The target is the C-terminal domain-containing protein of the sensor histidine kinase NatK type from Erysipelotrichales, and the sequence shown may be just one domain. The site lies mostly on beta strands, where hydrophobic and aromatic side chains sit among polar and charged ones.

Target sequence: MFEYFLVFEKEESLNLELQPLSDLLNYIRENIEFMQQDDMNITYTLEDEHYQIACNIEMLQRAMDNLFSNMHKYADHSATAIVHGICEGNQYQLYMSNQICIDDEKVESNRIGLKSVEKIIMMHNGTVNIDVKGNTFTVVLELPLVIAE

Starting design, a 69-residue minibinder: NMSEKEMREFVRSVVDELLAKEGVKAKARITAFEVPSGEVHAFVKINASEEFKDKLREVLSRYPVAVIR

Co-folded model of the target and the binder:
């Protein structure tokens, strides 16, 4: 028997550049619209103000792809998912909530699928919190904002 | 339907009651917002043990309120 414990530590050199918040929010909107075209019920509001985010935008785009792909895979599509983004203090808070079918194995797989998102967001000085309560799966992602000129 | 203010006050009262009941001292920050459907959702940031947060989740089980750190 051959077992690999491969710790894939890909240390990318973080070259964080100031990017408009609106560019990230447009990418998020594109993800949502793609899932809506695939018959997922999502209601969303993304507050956009003149802020910037210090980021590697390609890494954040990968994180968003994984985040929304994970939601699409595990959500109960008979219910409406919620995506709500707000500017709060010096943070952008992205609240995502969906219903799930009760299945502890799927809940754990959902949590594991978000580990790459957590790593990327932590590398950007942000946080990801997961809350599971009954059939409700919630993710709150926070990223630091920088005041635009 | 609760307003954002009513949701914050409700969640605050639940948090404060549970803190007192459990003898826990912690500060909580509550964010509430209305989604386009007209429902009000919230989340609570609280620096407390996972055990306390799980109890809080149970008390709030019927409400769209997430408990985070």
């Amino acid at each position: 028997m051959f077992e690999y414990f491969l710790v894939f530590e890909k240390e990318e050199s973080l070259n964080l550049e100031l990017q408009p918040l609106s560019d990230l929010l447009n990418y998020i909107r594109e993800n949502i619209e793609f899932m809506q075209q695939d018959d997922m019920n999502i209601t969303y509001t993304l507050e956009d103000e003149h802020y910037q985010i210090a980021c590697n935008i390609e890494m954040l785009q990968r994180a968003m792809d994984n985040l929304f792909s994970n939601m699409h895979k595990y959500a109960d599509h008979s219910a409406t998912a919620i995506v709500h983004g707000i500017c709060e203090g010096n943070q952008y808070q992205l609240y995502m909530s969906n219903q799930i079918c009760i299945d502890d194995e799927k809940v754990e797989s959902n949590r594991i699928g978000l580990k790459s998102v957590e790593k990327i967001i932590m590398m950007h000085n942000g946080t990801v919190n997961i809350d599971v309560k009954g059939n409700t799966f919630t993710v709150v992602l926070e990223l630091p904002l920088v005041i635009a000129e | 339907n609760m307003s954002e203010k009513e949701m914050r006050e409700f969640v605050r009262s639940v948090v404060d009651e549970l803190l007192a009941k459990e003898g826990v001292k912690a500060k909580a920050r509550i964010t509430a917002f209305e989604v386009p459907s007209g429902e009000v959702h919230a989340f609570v940031k609280i620096n407390a043990s996972e055990e306390f947060k799980d109890k809080l989740r149970e008390v709030l089980s019927r409400y769209p309120v997430a408990v985070i750190r």

None of these binders has been made or assayed, so all structures and outcomes are computed. Every mutation is in the binder, and each mutant is built on, and compared with, the best design so far.

Q: Is alanine in place of Leu60 bad news for binding?

A: Yes, predicted binding falls sharply. Leu60, in the second helix, hydrogen-bonds through its backbone to target Lys133, and the mutant has no reliable docked position. Alanine has the same backbone groups, so the larger side chain may be needed to hold this helix in place.

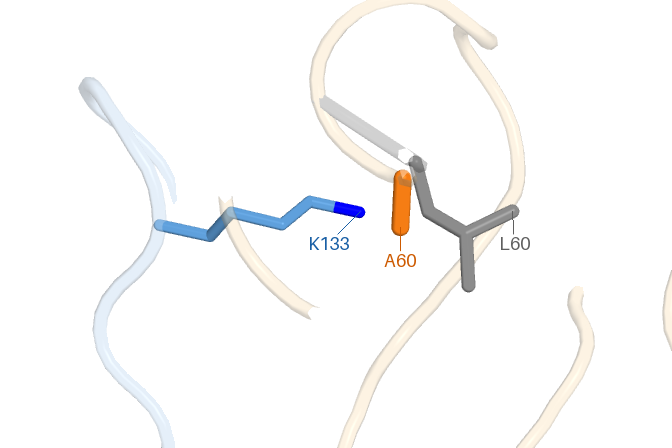
Alanine in place of Leu60, overlaid on the earlier pose, with the old side chain gray, the new one orange and target Lys133 blue. These views use one predicted model apiece and draw its polar contacts as dashes; the description keeps to bonds found in a majority of the models.

Q: With serine in place of Phe33 and glutamine in place of Val65, does the binder hold more tightly or more loosely?

A: Far more loosely, by prediction. Phe33, on the first strand, rests against target His84 and Tyr95, while the backbone of Val65, on the third, bonds to target Lys133. With both made polar, no convincing complex emerges, and this mutant cannot apportion the blame.

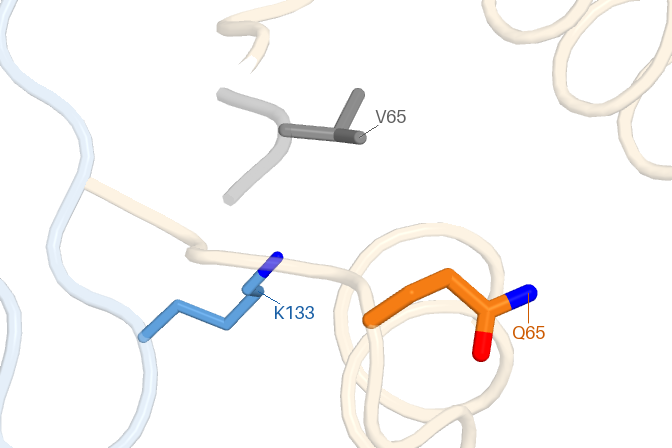
Glutamine in place of Val65, overlaid on the earlier pose near target Lys133.

Q: What does isoleucine in place of Phe43 do to affinity?

A: It raises predicted affinity and is carried forward. Both residues reach from the second strand to target Gln93, Tyr95 and Val140. With the partners unchanged, a reasonable inference is that a smaller aliphatic side chain fits among them better than a ring.

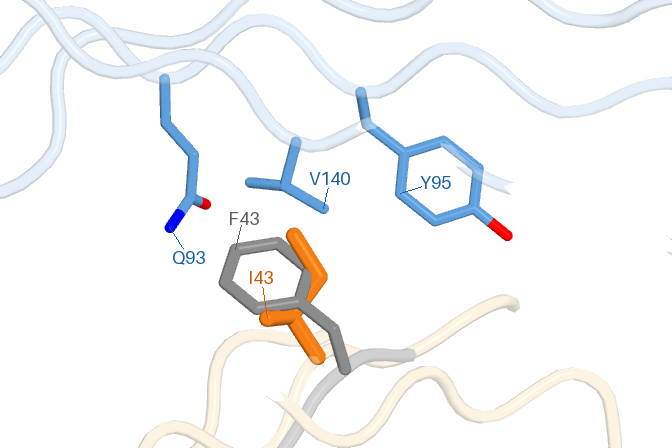
Isoleucine in place of Phe43, with target Gln93, Tyr95 and Val140.

Q: I can only afford mutants that improve binding. Does one with glutamate in place of Lys27, leucine in place of Phe33 and lysine in place of Ala66 qualify?

A: It doesn't; computed binding drops steeply, leaving no dependable pose. Loop residue Lys27 has no lasting target contact, but Phe33 meets target His84 and Tyr95, and Ala66 tucks against target Asp131 and Thr138. Losing the ring or crowding the alanine's space could each be responsible.

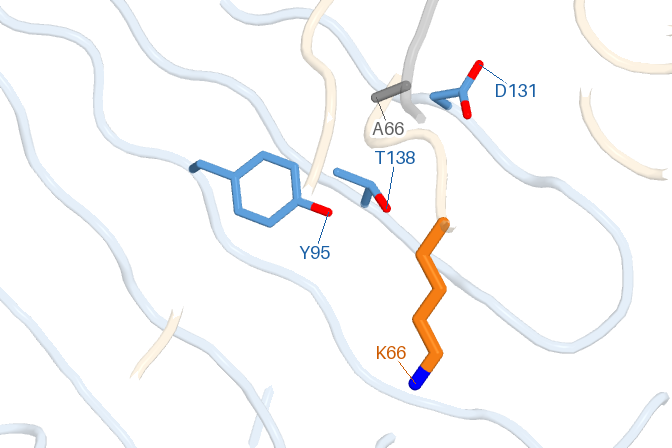
Lysine in place of Ala66, overlaid on the earlier pose near target Tyr95, Asp131 and Thr138.

Q: True or false: leucine in place of Pro36, with histidine in place of Ile43, boosts affinity.

A: False; expected affinity is much lower, and the binder's placement becomes uncertain. Pro36 touches target Thr43 from a loop, and Ile43 lies against target Gln93, Tyr95 and Val140. The pair of mutations may loosen that loop while putting a polar ring on a largely hydrophobic patch.

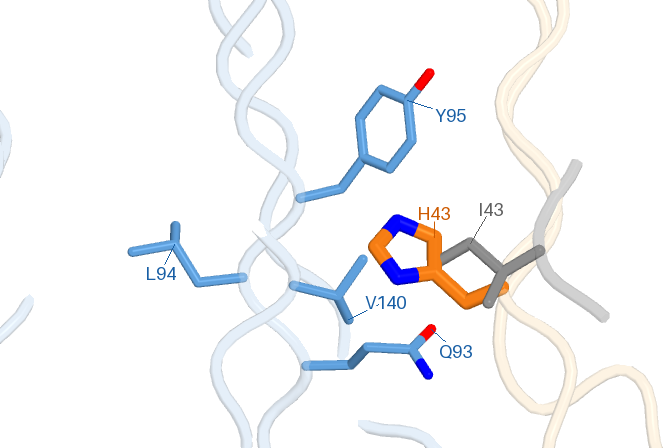
Histidine in place of Ile43, overlaid on the earlier pose near target Gln93, Tyr95 and Val140.

Q: Is serine in place of Phe33, on its own, bad news?

A: Yes, modelled binding is far weaker. Serine hydrogen-bonds to target His84 but gives up the ring's packing against that residue and Tyr95. Binder Thr31, Val35 and Pro36 gain contacts with target Glu88, His84 and Tyr44, respectively, while binder His41 leaves target Ile82. The gains apparently cannot replace the surface that phenylalanine covers.

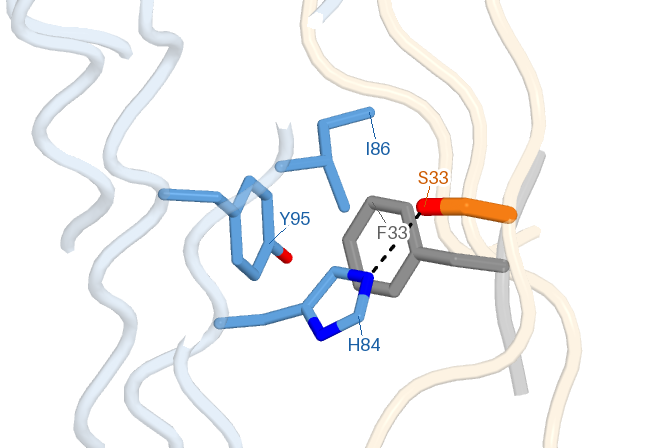
Serine in place of Phe33, with target His84, Ile86 and Tyr95.

Q: Is binding tighter or looser with arginine in place of Ser13 and leucine in place of Ser61?

A: Much tighter, as computed, and both mutations are kept. Position 13, in the first helix, makes no steady target contact either way. Loop residue Ser61 only grazes target Lys133, whereas leucine packs against it and adds a backbone hydrogen bond, although binder Val65 loses its own bond to that lysine. Covering the lysine's hydrocarbon stem plausibly helps, but the two mutations are not separated here.

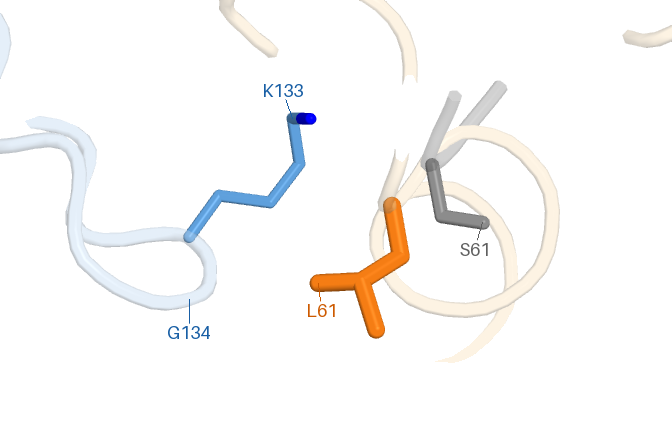
Leucine in place of Ser61, with target Lys133 and Gly134.

Q: If my budget covers only improvements, does glutamate in place of Val65 qualify?

A: It doesn't; predicted binding plunges, and no trustworthy complex forms. Val65 now only brushes target Asp131 and Lys133, so its contacts do not explain the loss. A negative charge near that aspartate, or a less stable third strand, might.

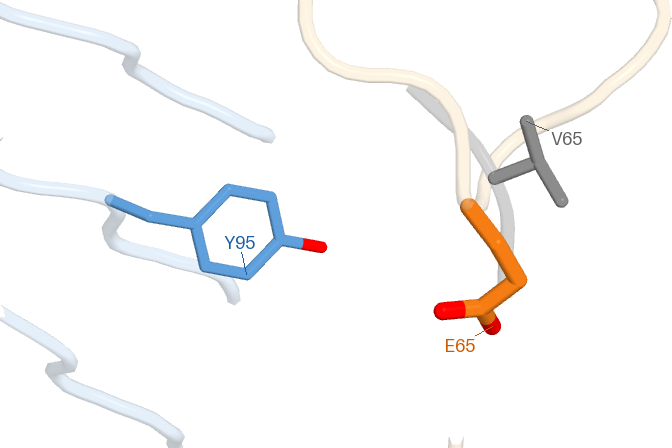
Glutamate in place of Val65, with target Tyr95.

Q: True or false: asparagine in place of Val65 increases affinity.

A: False; computed affinity goes far down, again without a settled pose. Asparagine is neutral, so charge alone cannot account for both results. Valine favors strands and is hydrophobic, suggesting that it supports the binder's fold despite hardly touching the target.

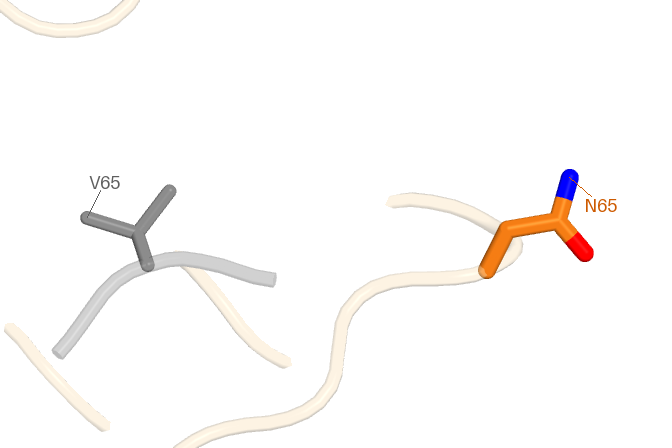
Asparagine in place of Val65, overlaid on the earlier pose, with no target residue close enough to draw.

Q: What happens to affinity with aspartate in place of Ile43, aspartate in place of Arg57 and tyrosine in place of Ala66?

A: It is predicted to fall greatly, with no credible docking. Ile43 had covered target Tyr95 and Val140, Arg57 in the second helix had formed a salt bridge with target Asp131, and Ala66 had fitted against target Asp131 and Thr138. A buried charge, repulsion between aspartates and crowding are all possible causes.

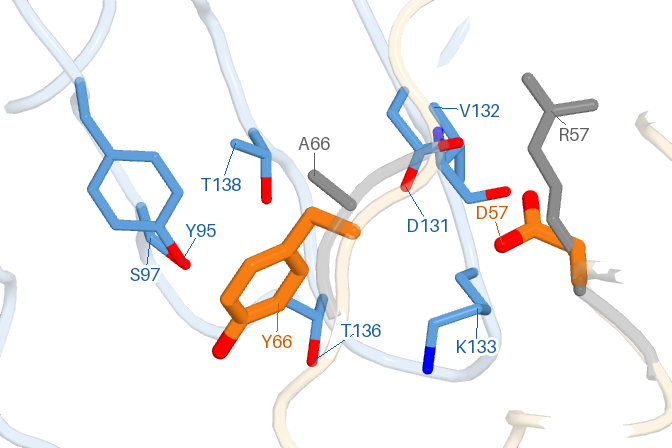
Tyrosine in place of Ala66 and aspartate in place of Arg57, overlaid on the earlier pose near target Tyr95, Asp131, Lys133 and Thr138.

Q: Does a mutant with glutamate in place of Lys27, alanine in place of Val59 and asparagine in place of Arg69 qualify as an improvement?

A: It qualifies; modelled binding goes up, and all three are carried forward. At the binder's end, Arg69 scarcely reaches target Asn129, whereas asparagine makes a backbone hydrogen bond to it. Positions 27 and 59 have no steady target contact before or after. The bond may help, but effects on charge or on the second helix could also contribute.

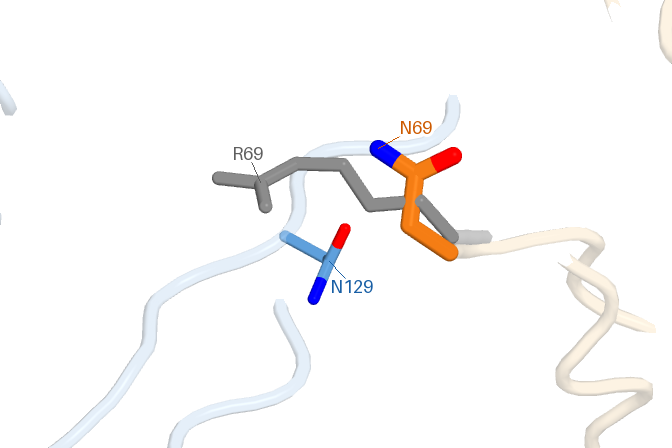
Asparagine in place of Arg69, with target Asn129.

Q: May I ask whether valine in place of His41 is bad news?

A: Yes, expected binding weakens. His41, on the second strand, touches target Ile82 and Tyr95 and hydrogen-bonds to the tyrosine. Valine keeps only the packing against Tyr95, so histidine's reach and polar ring both seem useful.

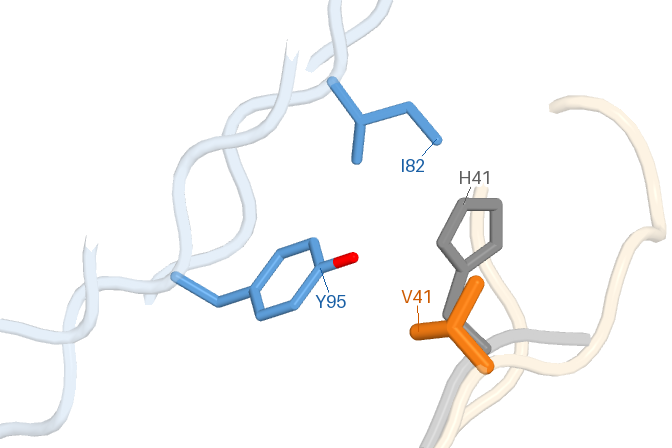
Valine in place of His41, with target Ile82 and Tyr95.

Q: Does leucine in place of Phe33, by itself, tighten or loosen binding?

A: It loosens predicted binding greatly, and no clear pose remains. Hydrophobic character alone is apparently insufficient against target His84 and Tyr95, whose rings may need a broad, flat partner. This mutation could also have been enough to sink the earlier triple mutant containing it.

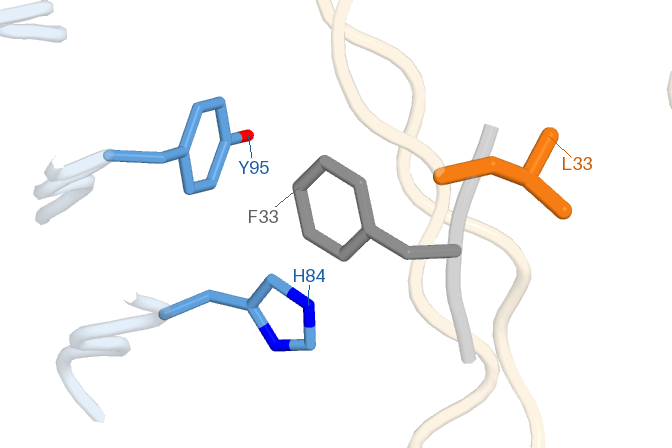
Leucine in place of Phe33, overlaid on the earlier pose near target His84 and Tyr95.

Q: What does leucine in place of Ile43 do to affinity?

A: It leaves computed affinity about unchanged, so isoleucine stays. Leucine retains target Tyr95 and Val140 but not Gln93, while binder Pro36 gains target Tyr44 and binder His41 loses target Ile82. Either branched shape seems to suit this patch.

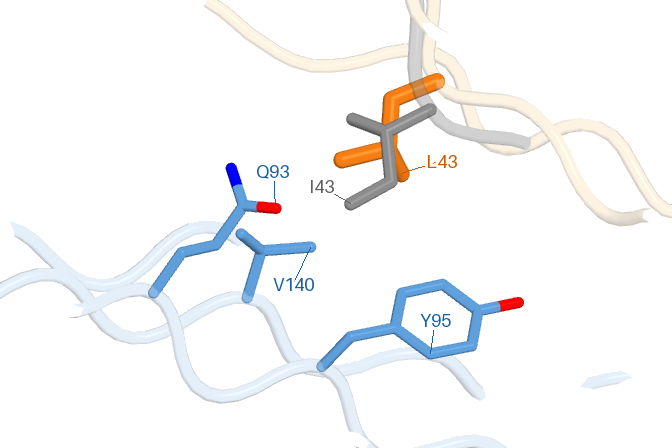
Leucine in place of Ile43, with target Gln93, Tyr95 and Val140.

Q: I can pay only for better binding. Does lysine in place of Leu61 qualify?

A: It doesn't; predicted binding goes down. The new lysine merely skims target Lys133, losing leucine's packing and backbone bond. Binder Val65 and Val67 gain backbone bonds to target Lys133 and Asp131, respectively, without making up the difference. Like charges may repel here, and the result supports a role for Leu61 in the earlier gain.

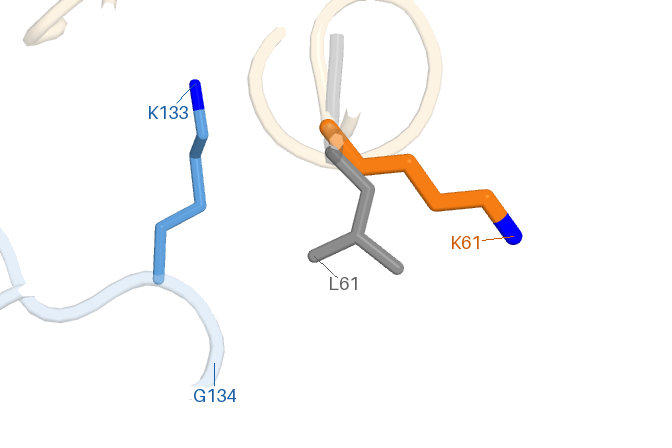
Lysine in place of Leu61, with target Lys133 and Gly134.

Q: True or false: isoleucine in place of Val35 boosts affinity.

A: False; modelled affinity stays roughly level, and valine is retained. Both residues meet target Ile82 from the first strand. Binder Val67 gains a backbone bond to target Asp131, while binder Pro36 and His41 lose target Thr43 and Ile82, respectively, so the changes may offset one another.

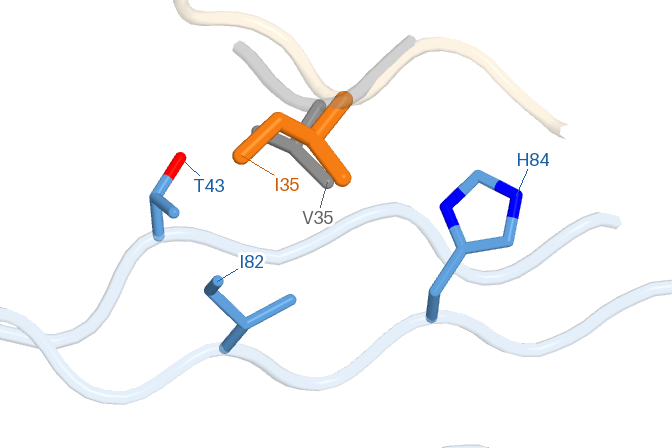
Isoleucine in place of Val35, with target Thr43, Ile82 and His84.

Q: Is glycine in place of Tyr63, together with valine in place of Ile68, bad news?

A: Yes, expected binding is far poorer. Loop position 63 keeps its backbone bond to target Lys133, and position 68, on the third strand, still touches target Asn129 and Val140, so the contacts offer no explanation. Glycine may make the loop too flexible, or valine may fill its space less completely.

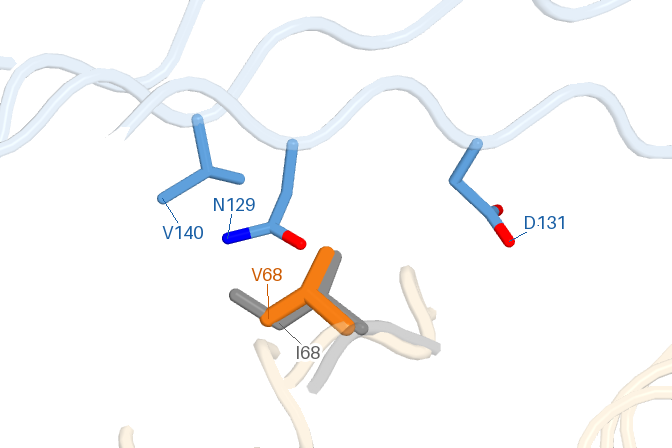
Valine in place of Ile68, with target Asn129, Asp131 and Val140.

The best design overall carries Arg13, Glu27, Ile43, Ala59, Leu61 and Asn69. It has a confidently modelled interface and is predicted to bind far better than the starting design.

Final sequence: NMSEKEMREFVRRVVDELLAKEGVKAEARITAFEVPSGEVHAIVKINASEEFKDKLREALLRYPVAVIN

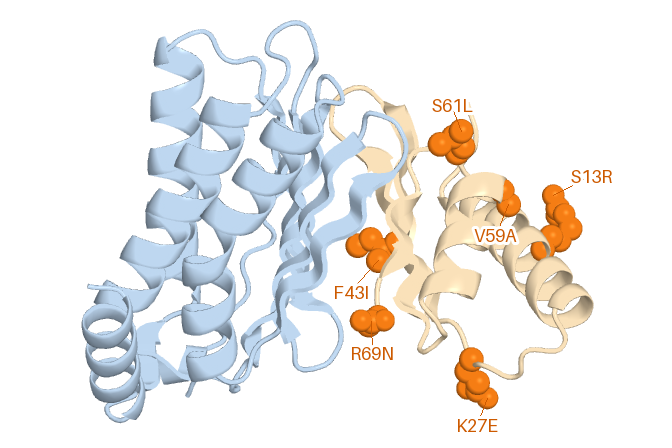
The final complex, with the target pale blue, the binder pale orange and side chains that differ from the start as orange spheres.

The predictions favor a binder that surrounds target Tyr95 with well-fitted side chains: an aromatic ring at binder position 33, a hydrogen-bonding histidine at 41, and isoleucine or leucine at 43. Valine or isoleucine serves at 35, against target Ile82. Around target Lys133, they favor leucine at binder position 61, with backbone bonds from 60, 61 and 63. The best design also keeps salt bridges from Lys45 to target Glu142 and from Arg57 to target Asp131, close packing by Ala66 and Ile68, and a backbone bond from Asn69 to target Asn129, though no mutant isolates their value.

The predictions disfavor serine or leucine at binder position 33, valine at 41 and lysine at 61. They also argue against shrinking Leu60 or making Val65 polar, probably because side chains that do little at the interface can still hold the binding surface in shape.